Engineer: The target is an SRPBCC family protein from Myxococcia: MSRFVPTLVCAAASVPGLLPDFEIEREIFVPRGELQAFLCDLHRYVPLHPFIESIQDLRPTEALPNARRYRVVDRIPIGPFRLKTVYTVALCPVAPDEVHAQAWQSPGIRLRTVYALEKTERGTRLVERCCVAAHPLLRGFVVARARRAHTKTLDEMKELLEDGRVPRF

The starting nanobody is: QVQLVESGGGLVQVGGSLRLSCVVSGSVSRFALMGWYRQAPGKRREMVADITYLDKANYAGSVKGRFTISRDNAKKTSYLQMNNVKPEDTGVYYCRLFSGGSYWGQGTQVTVSS

A model of the two together, with the target as the first chain:
Amino acid sequence: MSRFVPTLVCAAASVPGLLPDFEIEREIFVPRGELQAFLCDLHRYVPLHPFIESIQDLRPTEALPNARRYRVVDRIPIGPFRLKTVYTVALCPVAPDEVHAQAWQSPGIRLRTVYALEKTERGTRLVERCCVAAHPLLRGFVVARARRAHTKTLDEMKELLEDGRVPRF
Amino acid sequence: QVQLVESGGGLVQVGGSLRLSCVVSGSVSRFALMGWYRQAPGKRREMVADITYLDKANYAGSVKGRFTISRDNAKKTSYLQMNNVKPEDTGVYYCRLFSGGSYWGQGTQVTVSS
């Protein structure tokens, strides 16, 4: 379940009156430009997802002409079986301090994520704001699963990027 | 059980070259990130280079243009070619594999002498 839901763009400011379903904040001790570049390259992100079977680069769409788009296939072990999930991810560096991510999974799951990046004395403060679209009966479950998965992903990303770079923890 | 074994460390003259190897044993995702890190005495471990499964490399500024990381997926091996070494390159070099978490080698000493 959590493996089929990568990041998605949630722009609370882009939809009046809509609050994010969750927000996660971390300070990551790397330069903002390095973090921004990392967030926009799914191939560097994929080591955080051990069940990925394949990633295919896709062409930009007219709706997202500057986005890096990918089709991802996961095979998630469930007992003796493997659940295949297929989803599309779009990552867009909209500004030096902002990255938008969208993920689509049929049927009817869409995540929209905004990463806000602020320079700090020791690195970069990252705030992730995520909105989840899903069937009303499943939405609470999907939100809770996405929050846990994205939290783990940000903590693993922090470990990956910071290892050996920060004078103090 | 995943294990990483570094080799190729040793003594090298300033301006010389050295090649480090890291062999991975065990079952590991083909999408794993492979990297090299180093730790000088009294300093924190720092990233030197990493490389994706598509052979896209990233380097620390202090080694860019002098070091080259590569990987051989069939042999489950990463390589760090160190050229034009400097005294500040002295330290213990660690292989890292990242796949849902970090795996580390035991380290190999590189000493740059004048």

How does it sit?

Analyst: All structures and effects on binding here are computed, with no experimental test. Numbering runs sequentially along each chain, without an antibody scheme. The binder's CDR1 and CDR2 lie mainly along target residues H43 to E53, while CDR3 and the framework reach from E156 to P167. Binder L33 and F98 bridge these stretches, and binder R96 forms a salt bridge with target D163.

Engineer: What do Y53D, L54I and F98N do?

Analyst: The design ranks worse, and its placement is uncertain. Binder Y53 and L54 originally meet target H43, while F98 covers target P47, L48, E156 and L160. Small polar replacements for the rings probably suit this largely nonpolar surface poorly.

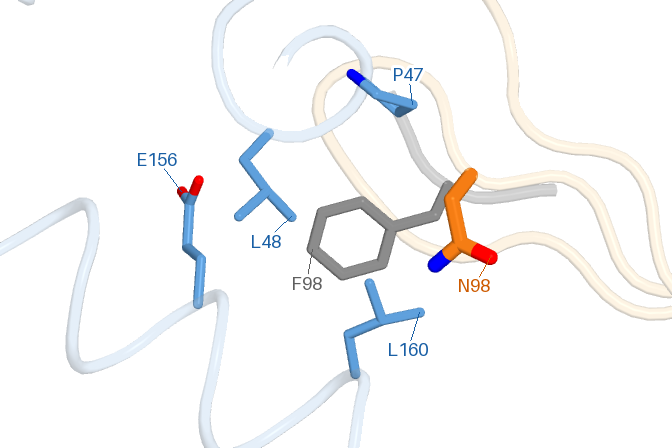
F98N beside target P47, L48 and L160, with the old side chain gray, the new orange and target residues blue. Dashes in these pictures mark polar contacts in a single prediction; only those that persist from model to model count as bonds in the text.

Engineer: And R30Y with R96P?

Analyst: They are strongly disfavored by the calculation, with no reliable pose. In the incumbent, R30 hydrogen-bonds to the target's E53 backbone, and R96 to its L160 backbone. Proline offers neither that bond nor a charge for target D163, and may distort CDR3.

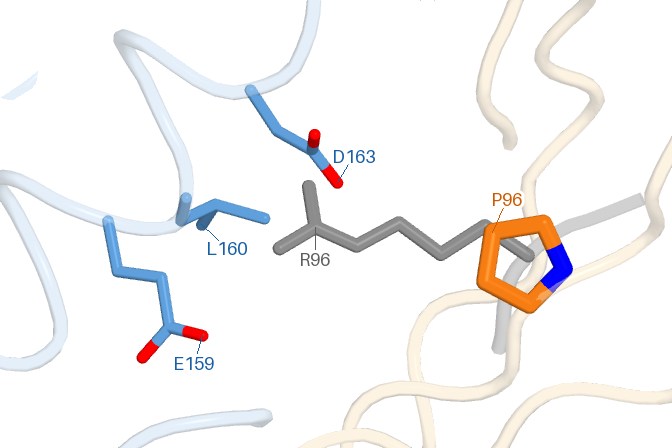
R96P near target E159, L160 and D163.

Engineer: How about D50K and G100Y?

Analyst: They are predicted to be harmless but no real help, so neither is kept. Binder position 50 trades a salt bridge with target R44 for one with D163. Y100 retains the backbone bond to target P47 and reaches P50 and K152, but binder R96 loses target L160. Gains and losses may cancel.

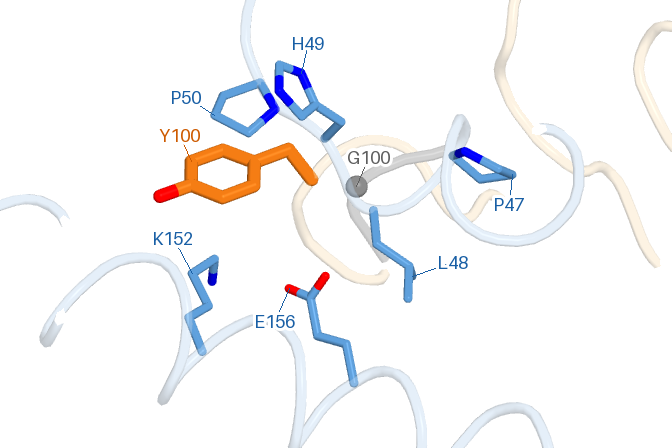
G100Y beside target P47, P50 and K152.

Engineer: What happens with R30K, D50N and R96M?

Analyst: The modelled interaction gets much weaker, and the binder cannot be placed confidently. Neutral side chains at 50 and 96 cannot form the salt bridges to target R44 and D163, a plausible cause.

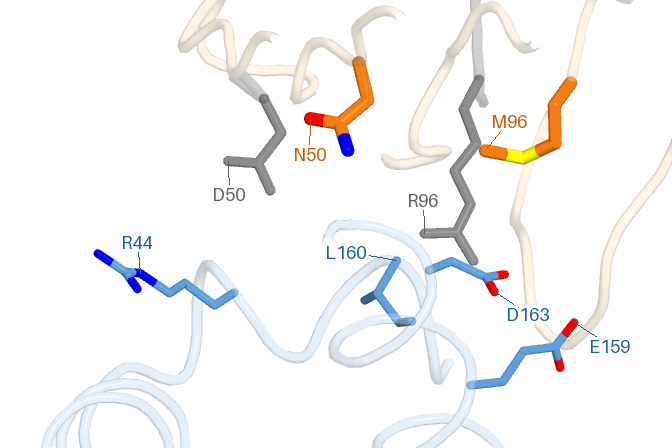
R96M and D50N with target R44, L160 and D163.

Engineer: K56P with R96L?

Analyst: This step ranks far worse, leaving the pose unresolved. K56 in CDR2 only grazes target D41, so suspicion falls on losing arginine's reach and charge opposite target D163, although proline could also bend CDR2.

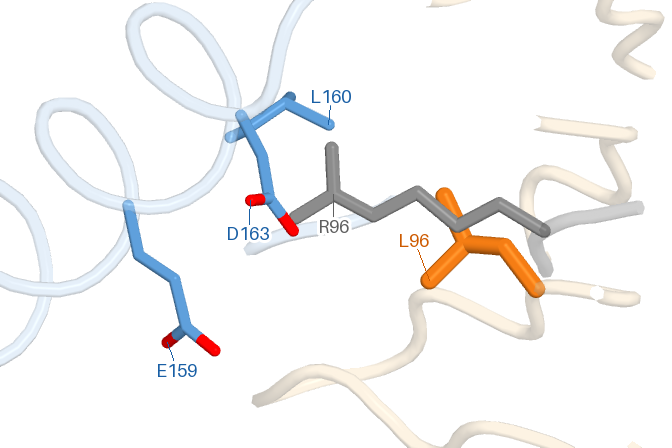
R96L near target E159, L160 and D163.

Engineer: What about R96N and F98W?

Analyst: The modelled interaction gets weaker. Binder W98 still covers target P47, L48 and L160, but N96 hardly reaches target D163. A larger ring apparently cannot make up for the missing salt bridge and backbone bond.

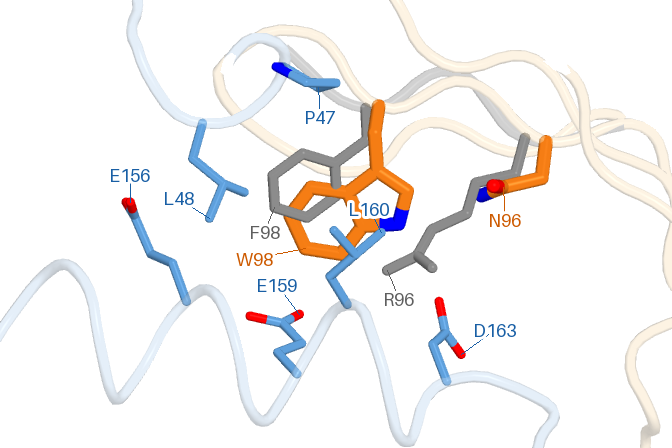
F98W and R96N with target P47, L160 and D163.

Engineer: How do R30H, L33M and S102L fare?

Analyst: They are predicted to be very harmful, and no dependable pose emerges. The incumbent's L33 rests against target P47 and L160, and its S102 hydrogen-bonds to target E159. Leucine lacks serine's hydroxyl, and flexible methionine may fit less snugly.

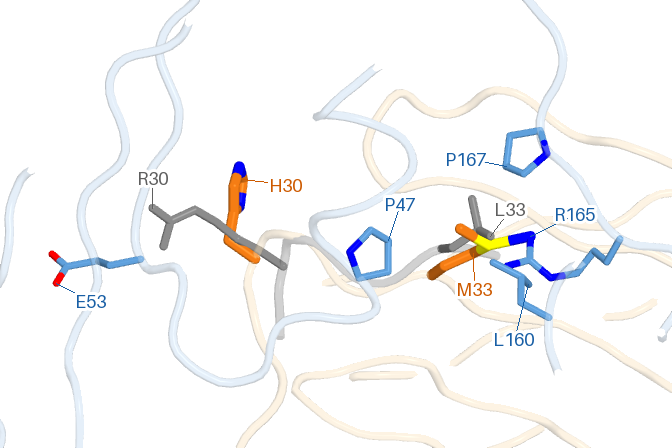
L33M and R30H with target P47, E53 and L160.

Engineer: And L33W with R96M?

Analyst: The pair ranks far worse, with no trustworthy contacts to inspect. Tryptophan may crowd the space leucine fills beside target P47, while methionine removes the charge facing target D163.

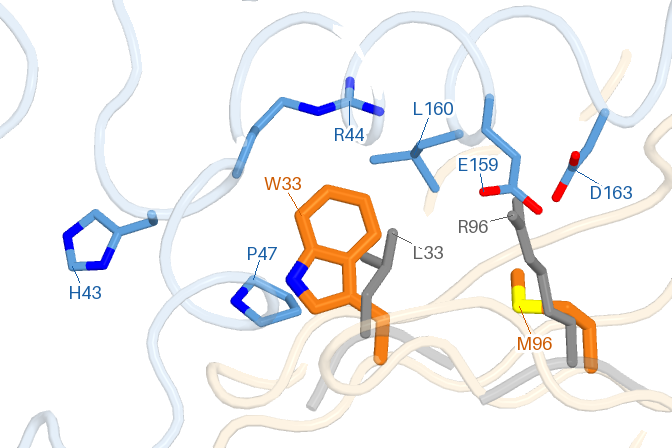
L33W and R96M among target R44, P47, L160 and D163.

Engineer: What comes of L33I and S102R?

Analyst: The calculation strongly disfavors them and settles on no clear pose. Isoleucine branches closer to the backbone, possibly spoiling the fit against target P47. Arginine complements target E159 in charge, but may be too long for serine's place.

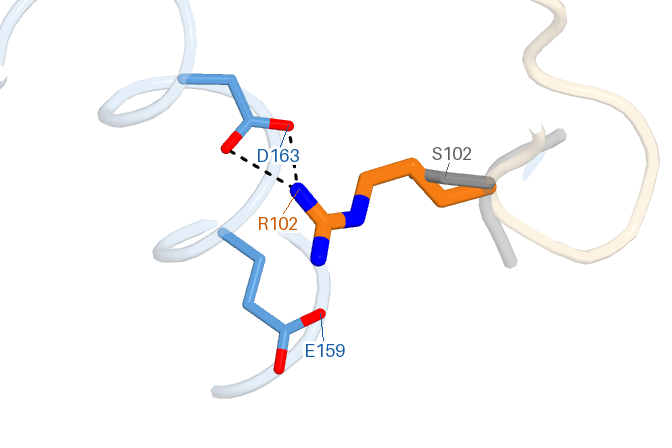
S102R near target E159 and D163.

Engineer: L33Y, T52K and L54W?

Analyst: The modelled interaction gets far weaker, and the placement is doubtful. The incumbent's L33, T52 and L54 sit by target P47, R44 and H43 respectively. All grow larger, so crowding is plausible, and lysine may repel target R44.

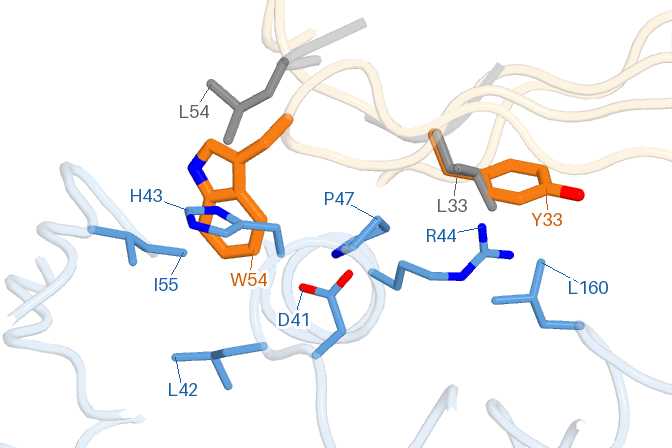
L54W and L33Y overlaid on the earlier pose, near target H43, R44 and P47.

Engineer: What about R30G with F98N?

Analyst: It ranks worse, without a convincing pose. Glycine has no side chain to reach target E53, and asparagine probably cannot replace phenylalanine's broad contact with target P47, L48 and L160.

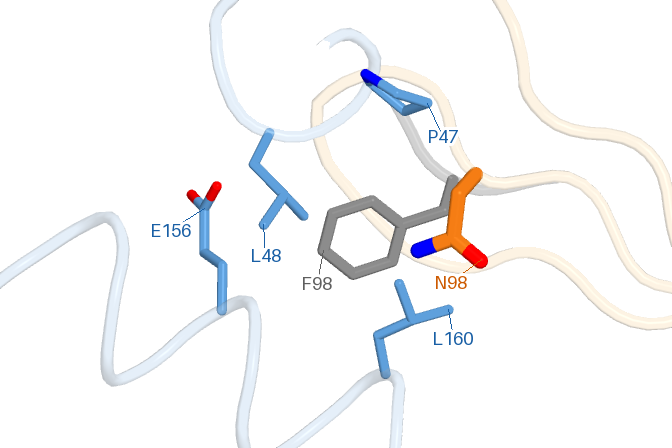
F98N with target P47, L48, E156 and L160.

Engineer: And R30K with Y53F?

Analyst: The modelled interaction gets much stronger, and this becomes the incumbent. The hydrogen bonds from these positions to target E53 and H43 disappear, and K30 has no stable partner. The pose shifts: binder T52 and L54 join F53 around target V46, binder F31 moves to target P50, and binder D50 loses its salt bridge. Removing the hydroxyl may let CDR2 settle onto nonpolar surface, but neither mutation is tested alone.

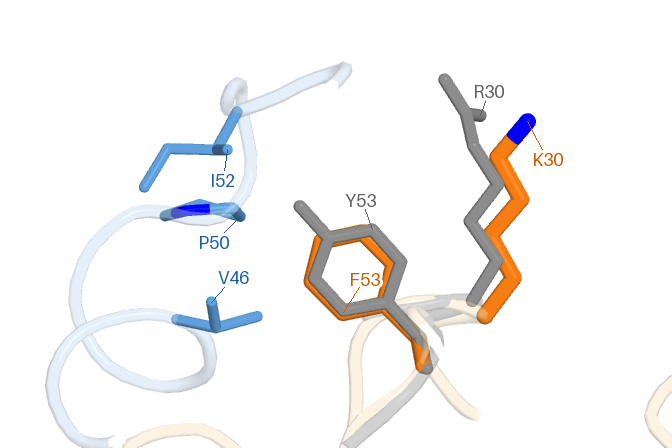
Y53F and R30K near target V46, P50 and I52, with the old binder overlaid on the new pose.

Engineer: From that incumbent, what do F98W, G100K and S102R do?

Analyst: They rank far worse, and the pose becomes uncertain. The incumbent's F98 now lies against target E159 and L160, and its S102 hydrogen-bonds to target D163. Added bulk across CDR3 may outweigh any attraction to this acidic region.

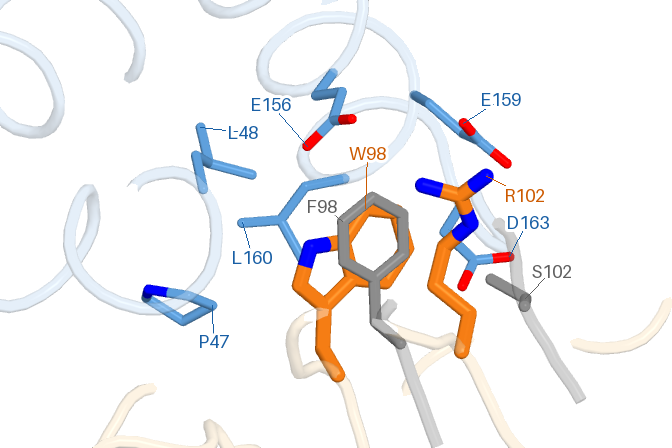
F98W and S102R with target E159, L160 and D163.

Engineer: How about F53T, G101S and S102G?

Analyst: They are predicted to be very harmful, with no reliable placement. Threonine offers target V46 less surface than phenylalanine, and glycine at 102 has no hydroxyl for target D163. Binder G101 only skims target E159, though its flexibility could matter.

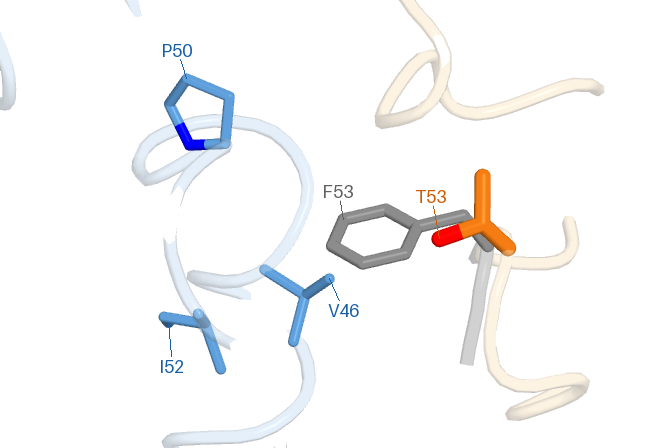
F53T overlaid on the earlier pose, beside target V46, P50 and I52.

Engineer: L33M with G100I?

Analyst: This step is heavily disfavored by the calculation, and its contacts are unresolved. Methionine may disturb leucine's fit on target P47, while branched isoleucine could strain CDR3 where glycine just brushes target E156.

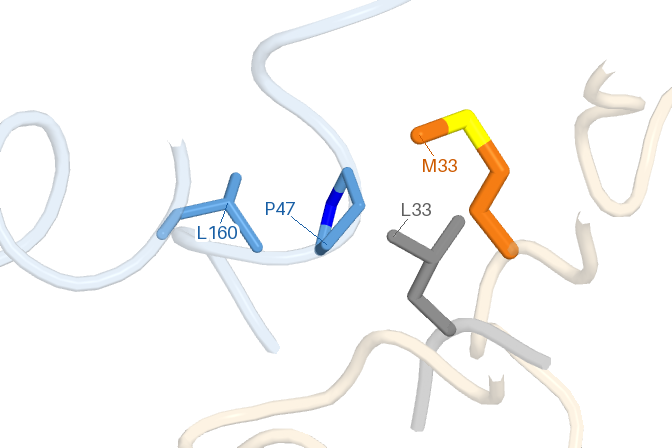
L33M beside target P47 and L160.

Engineer: What do F31L, F53I and S102E give?

Analyst: A much weaker modelled interaction, with no clear pose. The rings touching target P50 and V46 give way to smaller side chains, and glutamate brings negative charge near target D163, probably causing repulsion.

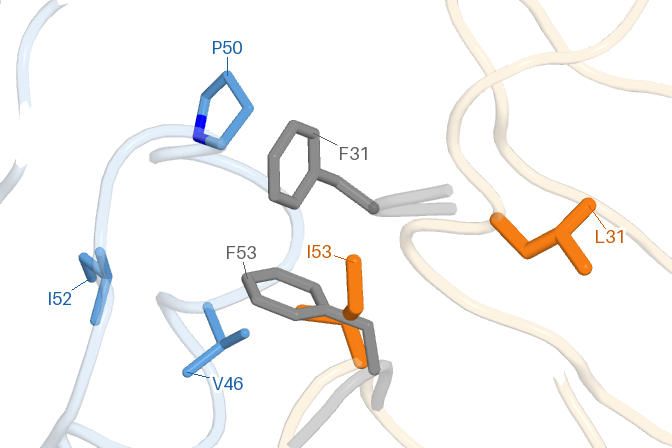
F53I and F31L overlaid on the earlier pose, near target V46, P50 and I52.

Engineer: And F31I, T52V and F98Y?

Analyst: They rank worse. Binder I31 lets go of target P50, V52 touches target V46 and P47, and Y98 keeps target L160 while exchanging E159 for P47. Binder K30, A32 and W104 gain interactions too, so the contacts do not readily explain the decline.

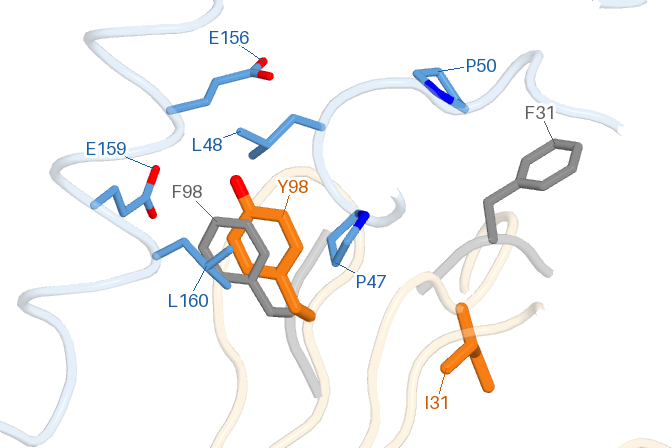
F98Y and F31I with target P47, P50 and L160.

Engineer: What about F31M, T52N and S102T?

Analyst: They are favored by the calculation and carried forward. Binder M31 gives up target P50, which binder K30 now engages. N52 lies against target V46 and P47 and hydrogen-bonds to the H43 backbone, while T102 bonds to target E159 instead of D163. The previous step also gains the K30 and A32 contacts, so the new bonds at 52 and 102 may make the difference, though nothing isolates them.

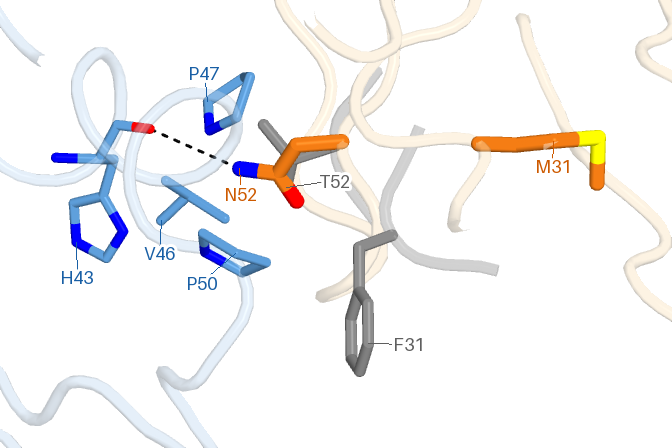
T52N and F31M with target H43, V46, P47 and P50.

Engineer: Which design is best overall?

Analyst: The one carrying R30K, F31M, T52N, Y53F and S102T, which ranks far better than the start: QVQLVESGGGLVQVGGSLRLSCVVSGSVSKMALMGWYRQAPGKRREMVADINFLDKANYAGSVKGRFTISRDNAKKTSYLQMNNVKPEDTGVYYCRLFSGGTYWGQGTQVTVSS

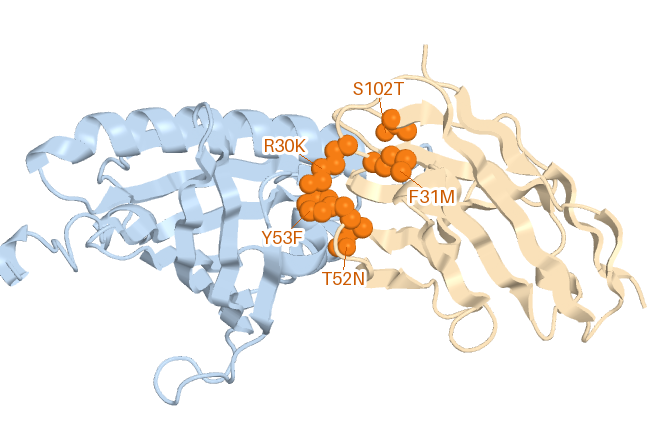
The final complex, with the target pale blue, the binder pale orange and side chains differing from the start as orange spheres.

Engineer: What does this target want from a binder?

Analyst: The predictions favor nonpolar cover for target V46, P47, L48, P50 and L160, supplied by phenylalanines at binder 53 and 98 and leucines at 33 and 54. Beside it, they favor binder R96 bonding to the target's E159 and L160 backbone, with framework Y37 and W104 against target D163. Around the edge, they favor hydrogen-bonding residues: binder K30 for the target's P50 backbone, N52 for its H43 backbone, and a small hydroxyl side chain at 102 for its E159.

They disfavor every variant replacing binder L33 or R96, removing the ring at 53 or 98, or putting a large or charged residue at 102. Because the mutations always come in groups, these preferences for individual positions remain inferences.